Side-chain changes in a nanobody against an ABM domain-containing protein

The target is an ABM domain-containing protein from Gammaproteobacteria: MFAVIFKATVSKLDNQYSAMAAELRKLAFEKYNCRDFIAVTEGEQEIAISYWDSEADIIAWKQDALHRVAQQTGAERWYQNYQVEVLELKRSYRAG

The starting binder is a nanobody (VHH) of 121 residues: QVQLQESGGGLVQPGGSLRLSCAASGFTVDNYQMSWVRQAPGEGREWVSVILAESGATYYVDSVKGRFTIARDNVKNTLYLLMDSLKSDDTAVYYCAKQTRVGKGGIEIYWGQGTQVTVSS

Co-folded model of the target and the binder:
């Protein structure tokens, strides 16, 4: 199990941002086998965490043309800065 | 067999307009996510626009938003890029691209030969 953590300081979001983010999330589940996807916004901080069985699926999702357009637009307009981390899950438990 | 053939490039002055065409064979353009990608000399490839298969929703990088329009014609099985208000920074070879997921190994991208757009005063 792998997790991708995206963290960003938002500069200026627009209506295209919300639509592209929703489509990217949809693609992750529908075409790239994403297992779970959580996004939160607190003030100007954006955090998205996604979970995957395969690192190859993460790579494919990031190579998708919509994701490439979104990444470039984010770097040029939406974000002051951002960080992406790919992590391997070592342990997990649930409570309820 | 998937084939893509771009045309419509040329030399144009700043502020001018061009319409690029991508004739497709071996698949139906509205069944796949399609994109326009450009490459300036000495630069990497830049995905400038995408049109989604089912919804037909269109998205653009910031540098071309409001100036470029991606469209498709299912009767002619052709993808278009309408370019207005061209700038010298738009000078590049333009490719249309069809992408497909290949198992768990990644994405396969089909490209045309490209069409040169040169914006020069």
């Amino acid at each position: 199990m792998f997790a991708v953590i995206f963290k960003a300081t938002v500069s200026k979001l627009d209506n295209q941002y919300s639509a592209m983010a929703a489509e990217l999330r949809k693609l992750a589940f529908e075409k790239y086998n994403c297992r779970d996807f959580i996004a939160v916004t607190e003030g100007e901080q954006e955090i998205a965490i996604s979970y995957w069985d395969s690192e190859a699926d993460i790579i494919a999702w990031k190579q998708d043309a919509l994701h490439r357009v979104a990444q470039q637009t984010g770097a040029e307009r939406w974000y002051q800065n951002y960080q992406v981390e790919v992590l391997e899950l070592k342990r997990s438990y649930r409570a309820g | 067999q998937v084939q893509l053939q771009e045309s419509g490039g040329g030399l144009v002055q700043p502020g001018g307009s061009l319409r690029l065409s991508c004739a497709a064979s071996g698949f139906t353009v509205d069944n796949y996510q399609m994109s326009w990608v450009r490459q300036a000399p000495g630069e990497g490839r830049e995905w400038v626009s995408v049109i989604l298969a089912e919804s037909g929703a269109t998205y653009y990088v910031d540098s071309v938003k409001g100036r470029f329009t991606i469209a498709r014609d299912n009767v002619k099985n052709t993808l278009y890029l309408l370019m207005d208000s061209l700038k010298s920074d738009d000078t590049a070879v333009y490719y249309c691209a069809k992408q497909t997921r290949v198992g768990k190994g990644g994405i396969e991208i089909y490209w045309g030969q490209g069409t040169q757009v040169t914006v020069s005063s």

The site is mostly helical. It takes in the target's Gln16, Ala19, Met20 and Glu23, the stretch from Lys31 to Asn33, and residues between Ala56 and Arg77, where the nonpolar Ala65, Leu66 and Val69 follow the acidic Asp64. The nanobody meets it with its three variable loops (CDR1, CDR2 and CDR3) and part of its framework. Numbering is sequential along each chain and follows no antibody scheme.

All structures here, and all verdicts on whether a change helps or harms binding, are computed rather than measured. Each trial alters the incumbent, the best design so far, and its changes are carried forward only if the variant outranks it.

Trial 1 makes Y59I in CDR2, where the tyrosine lies against the target's Gln16, Ala19, Met20, Glu23 and Leu66. There is reason to expect that Y59I makes binding much weaker. The variant has no reliable modelled position on the target. Isoleucine is hydrophobic, but it probably lacks the reach and flat face needed to span this patch.

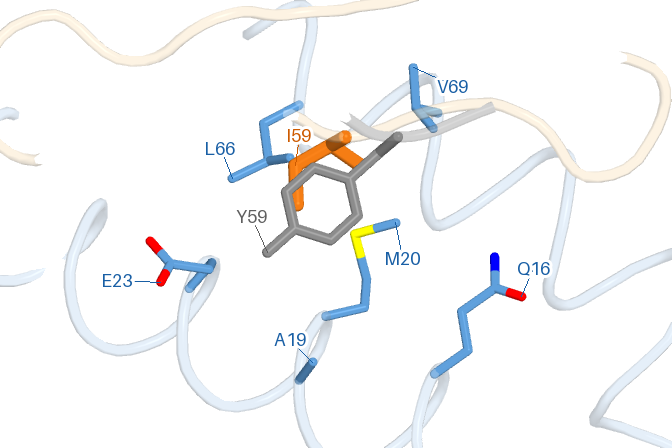
Y59I, with the old side chain in gray, the new one in orange and target residues, including Gln16, Met20 and Leu66, in blue. These views use one predicted model apiece and draw its polar contacts as dashes; some don't hold up in repeat predictions, and the text doesn't count them.

Trial 2 makes K104F in CDR3, replacing a lysine that only grazes the target's Ala56 and Asp57. The change lowers predicted affinity. Phenylalanine finds no lasting contact, and the binder's Ile107 loses its packing against the target's Asp64. A flexible, positive side chain may suit this spot near an aspartate better than a ring with nothing to rest on.

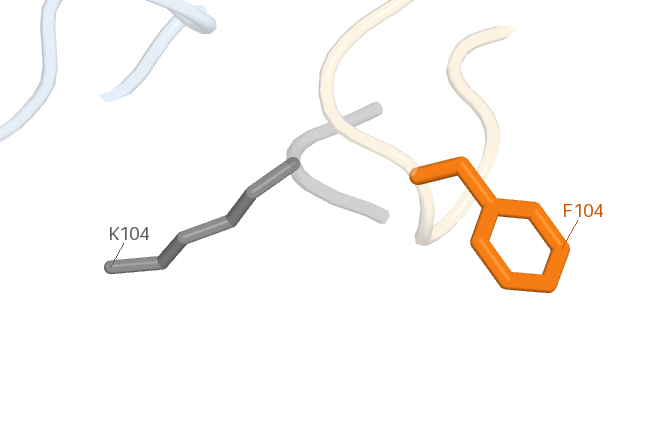
K104F, with the old binder laid onto the new pose and no target residue near enough to draw.

Trial 3, Y59P, returns to the tyrosine that bridges the target's Gln16 to Glu23 helix and Leu66. For this variant, the modelled association is strongly disfavored relative to the incumbent. No dependable arrangement of the complex emerges. Proline removes the aromatic surface and may also distort the local backbone.

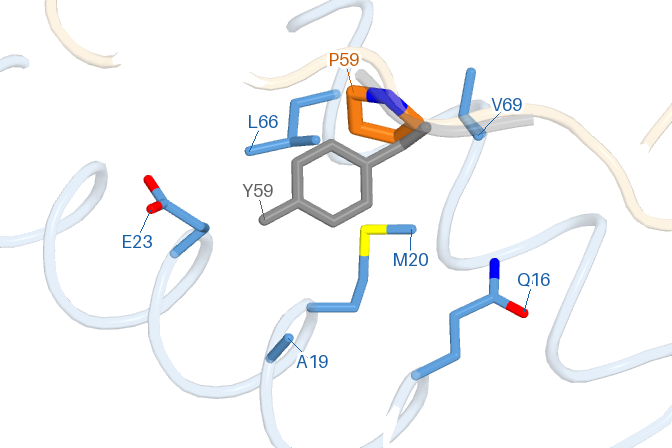
Y59P beside the target's Gln16, Ala19, Met20, Glu23 and Leu66.

Trial 4 makes S35R in CDR1, where the serine just brushes the target's Ala65. The variant is predicted to be a far worse binder than the incumbent. It cannot be placed on the target with confidence. A likely explanation is that a long, charged arginine does not fit the space a serine occupies.

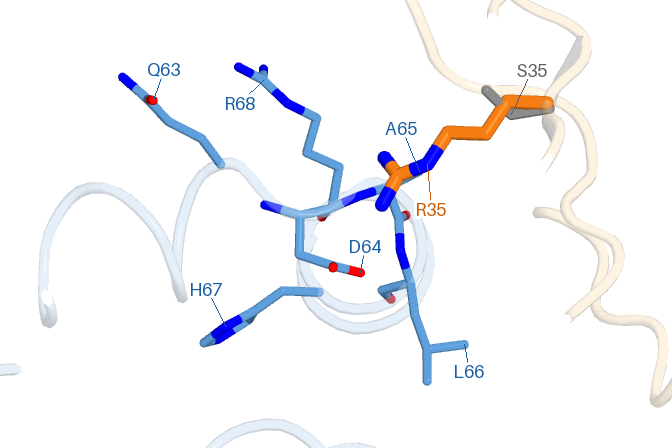
S35R laid onto the earlier design's pose, with target residues Gln63 through Arg68.

Trial 5 makes I107A in CDR3, where the isoleucine nestles among the target's Tyr32, Ala60, Gln63 and Asp64. Binding is expected to become much weaker. Of these partners alanine keeps only Ala60. Elsewhere, the binder's Glu46 and Tyr59 lose their packing with the target's Gln72 and Ala19, respectively, and the binder's Tyr60 loses its backbone hydrogen bond to the target's Gln16. A methyl group seems too small to hold this part of the interface in place.

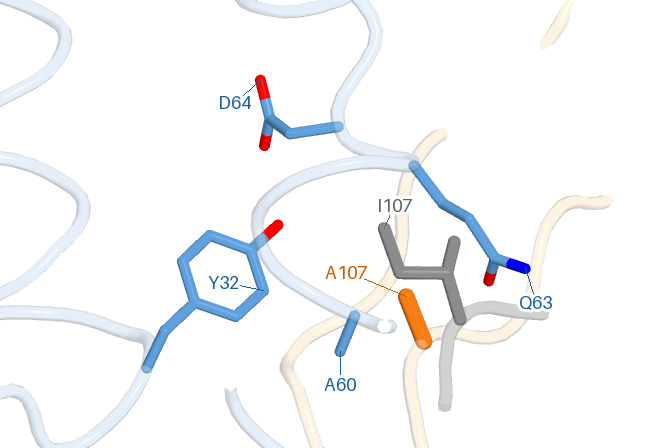
I107A with the target's Tyr32, Ala60, Gln63 and Asp64.

Trial 6 makes Q99H+I107N, both in CDR3. The binder's Gln99 rests against the target's Asp64 and hydrogen-bonds to it and to the backbone of Ala65, while Ile107 has the partners just described. Together the changes lower computed affinity. His99 leans on the target's Ala65 without the former hydrogen bonds. Asn107 packs against the target's Tyr32 and hydrogen-bonds to it and to the Ala60 backbone. The binder's Val50 and Leu52 also gain contact with the target's Val69 and Leu66, respectively. The gains apparently fail to repay the losses, though neither change can be blamed alone.

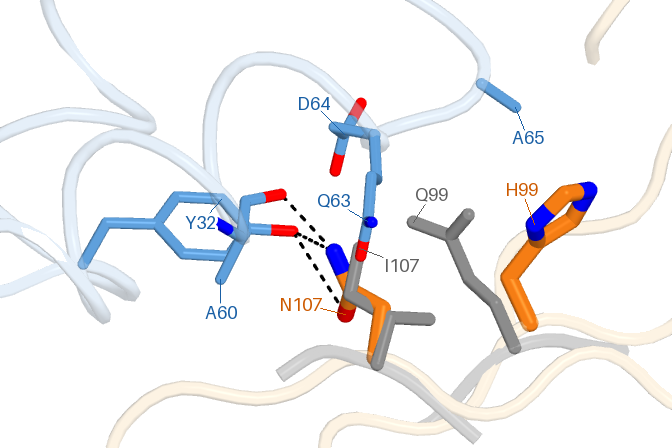
Q99H+I107N with the target's Tyr32, Ala60, Asp64 and Ala65.

Trial 7, I107R, changes the same isoleucine next to the target's Tyr32 and Ala60. The predicted association is heavily disfavored relative to the incumbent. No trustworthy pose is found. Although the target's Asp64 offers an opposite charge nearby, arginine is probably too long and too costly to bury here.

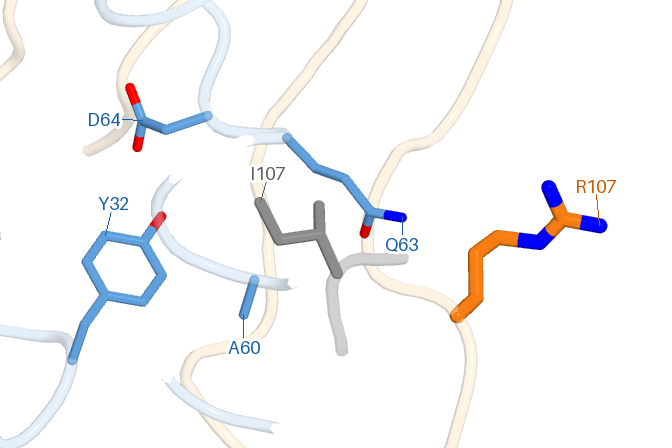
I107R laid onto the earlier design's pose, with the target's Tyr32, Ala60, Gln63 and Asp64.

Trial 8, I107Y, puts a ring where isoleucine meets the target's Tyr32, Ala60, Gln63 and Asp64. The variant is modelled as a worse binder than the incumbent. Tyrosine keeps Ala60 and Gln63 as partners but not Tyr32 or Asp64, and the binder's Gln99 loses its hydrogen bond to that aspartate. The penalty is smaller than with alanine or arginine, suggesting that the ring supplies some useful bulk in an awkward shape.

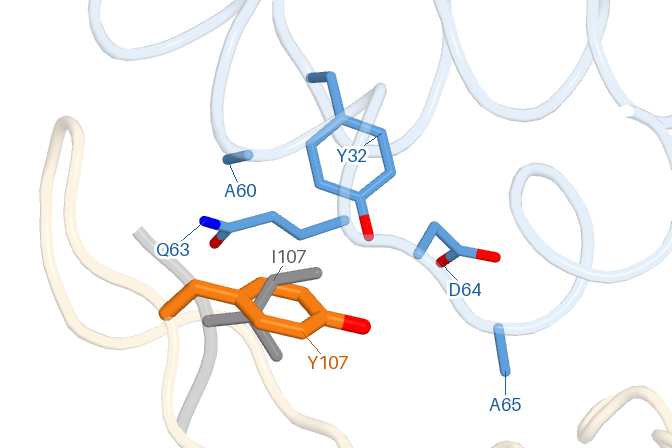
I107Y with the target's Tyr32, Ala60, Gln63 and Asp64.

Trial 9, R101K+I107Y, pairs that change with another in CDR3. The binder's Arg101 forms a salt bridge with the target's Asp57, hydrogen-bonds to the backbone of Lys31 and lies along Tyr32 and Ala60. There is reason to expect weaker binding. Lys101 only packs against the target's Lys31, while Tyr107 touches the target's Ala60 and Gln63 and hydrogen-bonds to the latter. The binder's Gln99 again loses its bond to the target's Asp64, and the binder's Tyr59 slips off the target's Ala19. Keeping the positive charge does not seem enough to keep arginine's contacts.

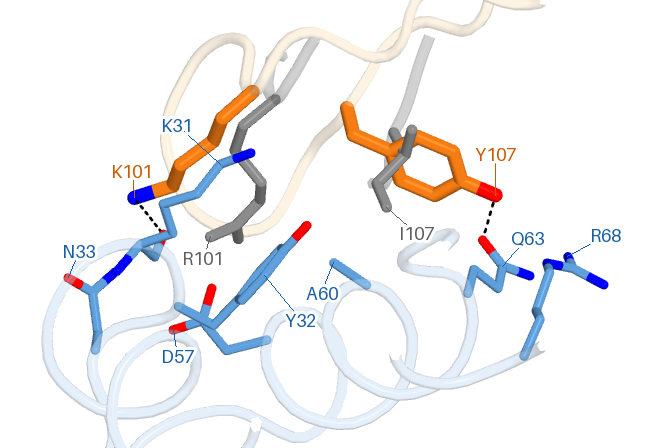
R101K+I107Y with the target's Lys31, Tyr32, Asp57, Ala60 and Gln63.

Trial 10 makes Y59S, at the tyrosine covering the target's Met20, Leu66 and their neighbors. The change sharply lowers predicted affinity. The modelled complex is too uncertain to read contacts from. Serine retains a hydroxyl and isoleucine retains hydrophobic character, yet both fare like proline, which points to the large ring as the important feature.

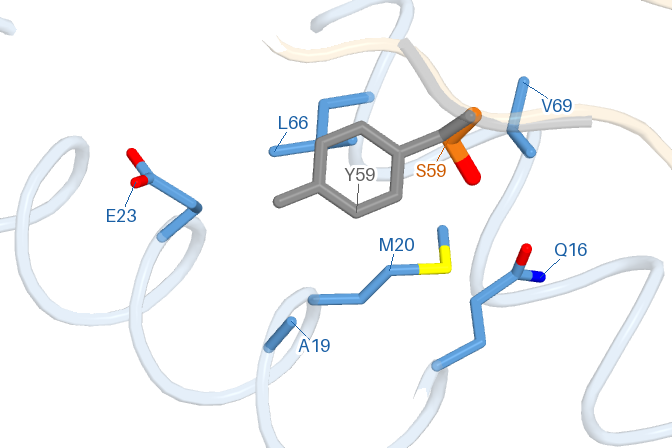
Y59S laid onto the earlier design's pose, with the target's Gln16, Met20, Glu23 and Leu66.

Trial 11 makes Q33L in CDR1, still on the starting design, where the glutamine hydrogen-bonds to the target's Asp64. For the binder carrying Q33L, the computed association is favored over the incumbent's. Leucine only skims the target's Asp64, Ala65 and Leu66, and the salt bridge from the binder's Lys65 to the target's Asp14 disappears, so the contacts do not explain the gain. Perhaps leucine is cheaper to shield from water beside Ala65 and Leu66. The Q33L variant becomes the incumbent.

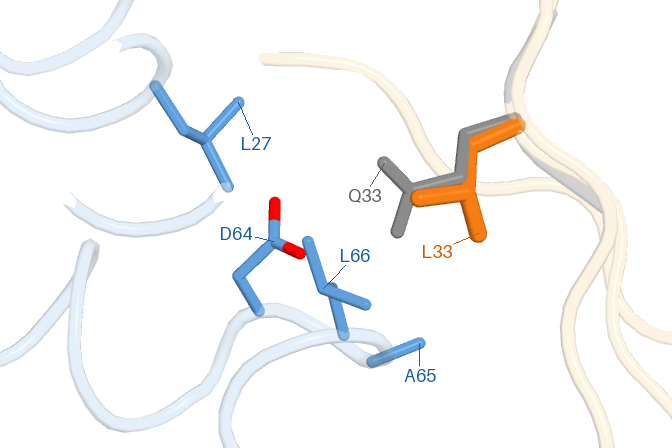
Q33L with the target's Leu27, Asp64, Ala65 and Leu66.

Trial 12 makes Y59N+I107M, changing both the tyrosine on the target's Met20 patch and the isoleucine by its Tyr32 and Gln63. The variant is predicted to bind far less well than the incumbent. It settles into no convincing pose. Given the earlier trials, loss of the ring at position 59 could suffice, and the effect of methionine cannot be separated out.

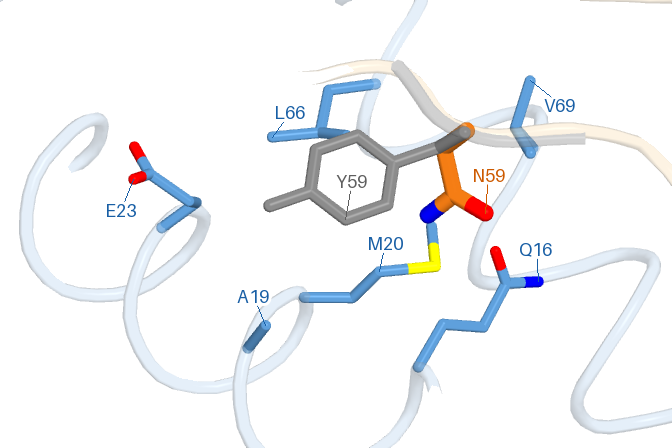
Y59N laid onto the earlier design's pose, with the target's Gln16, Met20, Glu23 and Leu66.

Trial 13 makes T100D+R101Y in CDR3. The binder's Thr100 has no stable contact with the target, while Arg101 engages the target's Lys31 backbone, Tyr32 ring and Asp57 charge. The pair is expected to make binding stronger. Asp100 likewise has no regular partner, but Tyr101 lies against the target's Lys31 and Tyr32 and hydrogen-bonds to Asp64. The salt bridge between the binder's Lys65 and the target's Asp14 returns. A ring that both packs and offers a hydroxyl plausibly outweighs the lost arginine contacts, although neither change is tested alone. Both join Q33L in the new incumbent.

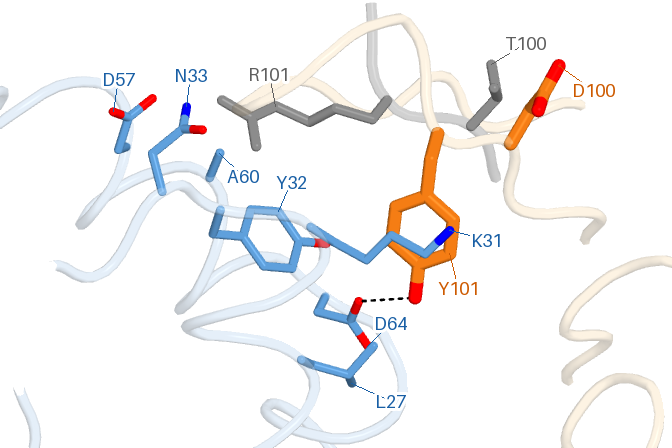
T100D+R101Y with the target's Lys31, Tyr32, Asp57 and Asp64.

Trial 14 makes Y101H+G105F in CDR3. The binder's Tyr101 has the contacts just described, and Gly105 lightly touches the target's Lys31, Tyr32, Asn33, Ala56, Asp57 and Ala60. The pair greatly lowers modelled affinity. His101 still packs against the target's Lys31 and Tyr32, but hydrogen-bonds to Tyr32 in place of Asp64, and Phe105 merely grazes the target's Ala56 and Ala60. The binder's Lys65 loses its hold on the target's Asn15 and Gln16. The shorter reach of histidine, the added bulk at position 105 or both may be responsible.

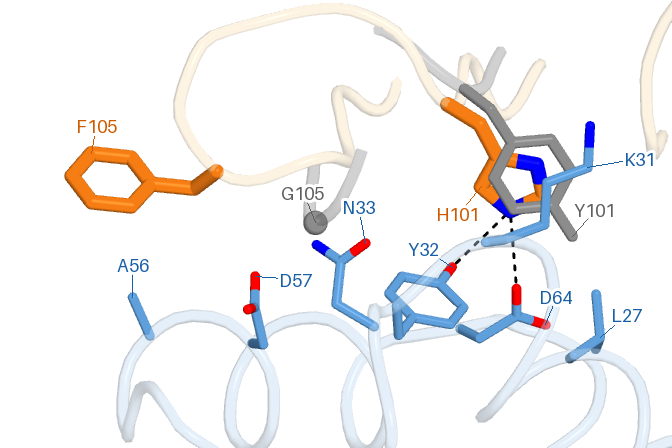
Y101H+G105F with the target's Lys31, Tyr32, Ala56 and Asp64.

Trial 15, G105W, changes only the glycine that sits between the target's Lys31 to Asn33 stretch and its Ala56 to Ala60 stretch. The predicted association is strongly disfavored relative to the incumbent. Tryptophan does pack against the target's Lys31, Tyr32 and Asn33, so contacts alone do not account for the drop. As phenylalanine also appears in a poorly ranked variant, the loop may need glycine's small size or backbone freedom.

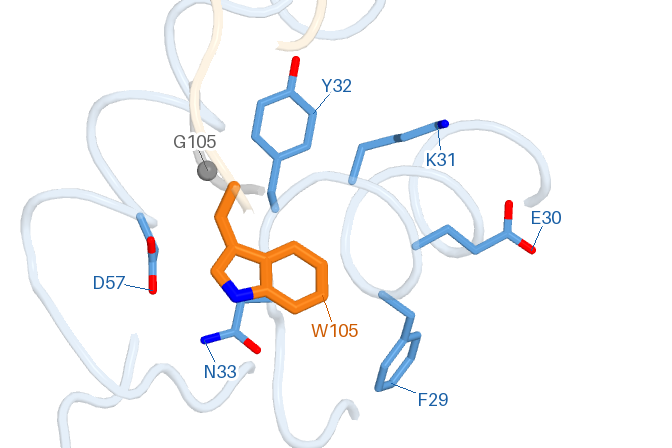
G105W with the target's Lys31, Tyr32, Asn33 and Asp57.

Trial 16 makes Q99Y+Y101M. Both old residues hydrogen-bond to the target's Asp64, with the glutamine also reaching its Ala65 backbone and the tyrosine its Lys31 and Tyr32. The variant is computed to be a far worse binder than the incumbent. Its placement on the target is unresolved. Methionine has no hydroxyl to offer the aspartate, and a ring at position 99 may crowd it, but their shares of the loss are unknown.

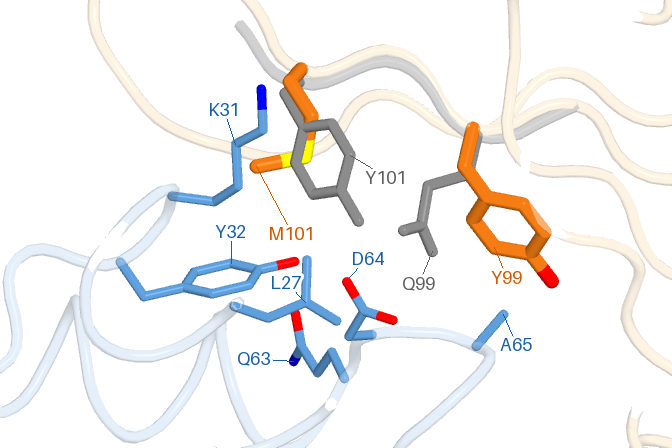
Q99Y+Y101M laid onto the earlier design's pose, with the target's Lys31, Tyr32, Asp64 and Ala65.

Trial 17 makes L52V+T58F in CDR2. The leucine rests on the target's Glu23, and the threonine is in faint contact with its Gln16. There is reason to expect much weaker binding. Val52 hardly reaches the target's Glu23, Phe58 finds no consistent partner, and the binder's Lys65 stops packing against the target's Gln16. Meanwhile the binder's Glu54 gains a salt bridge to the target's Lys26, and the binder's Tyr59 gains packing and a hydrogen bond with the target's Glu23. These mixed shifts do not explain so large a loss, though CDR2 may sit less comfortably. Neither change is kept.

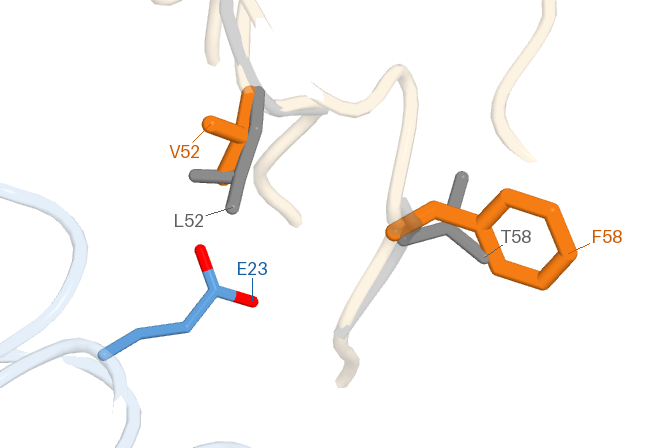
L52V+T58F with the target's Glu23.

The best design overall carries Q33L+T100D+R101Y. It is predicted to bind far better than the start, and its interface is modelled with confidence.

Its sequence is: QVQLQESGGGLVQPGGSLRLSCAASGFTVDNYLMSWVRQAPGEGREWVSVILAESGATYYVDSVKGRFTIARDNVKNTLYLLMDSLKSDDTAVYYCAKQDYVGKGGIEIYWGQGTQVTVSS

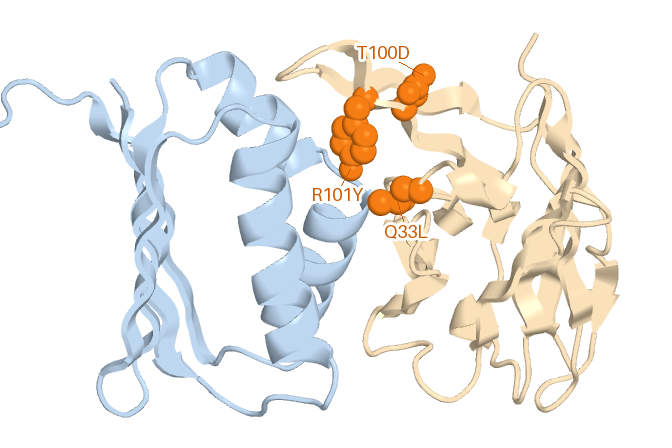
The whole final complex, with the target in pale blue, the binder in pale orange and the side chains that differ from the start as orange spheres.

Against this target, the predictions favor a binder anchored by Tyr59 and Ile107. Position 59 appears to need a broad ring over the target's Gln16, Ala19, Met20 and Leu66. Position 107 does best with a medium-sized, branched hydrophobic side chain against the target's Tyr32 and Gln63. Around the target's Asp64, the favored arrangement has hydrogen bonds from the binder's Gln99 and Tyr101, the latter assessed together with Asp100, and a nonpolar leucine at position 33. The binder's Trp47, Val50 and Val61 cover the target's helix from Ala65 to Gln72, and the binder's Asp62 and Lys65 pair with the target's Arg77 and Asp14, though no trial varies these positions.

The predictions disfavor smaller, nonaromatic residues at binder position 59, alanine, arginine or tyrosine at 107, arginine at 35, and large rings at 104 or 105. They also disfavor the paired changes that replace the binder's Gln99, Tyr101 or Leu52 and Thr58. Where a binder residue only brushes this target, as Ser35 and Gly105 do, they favor leaving it small.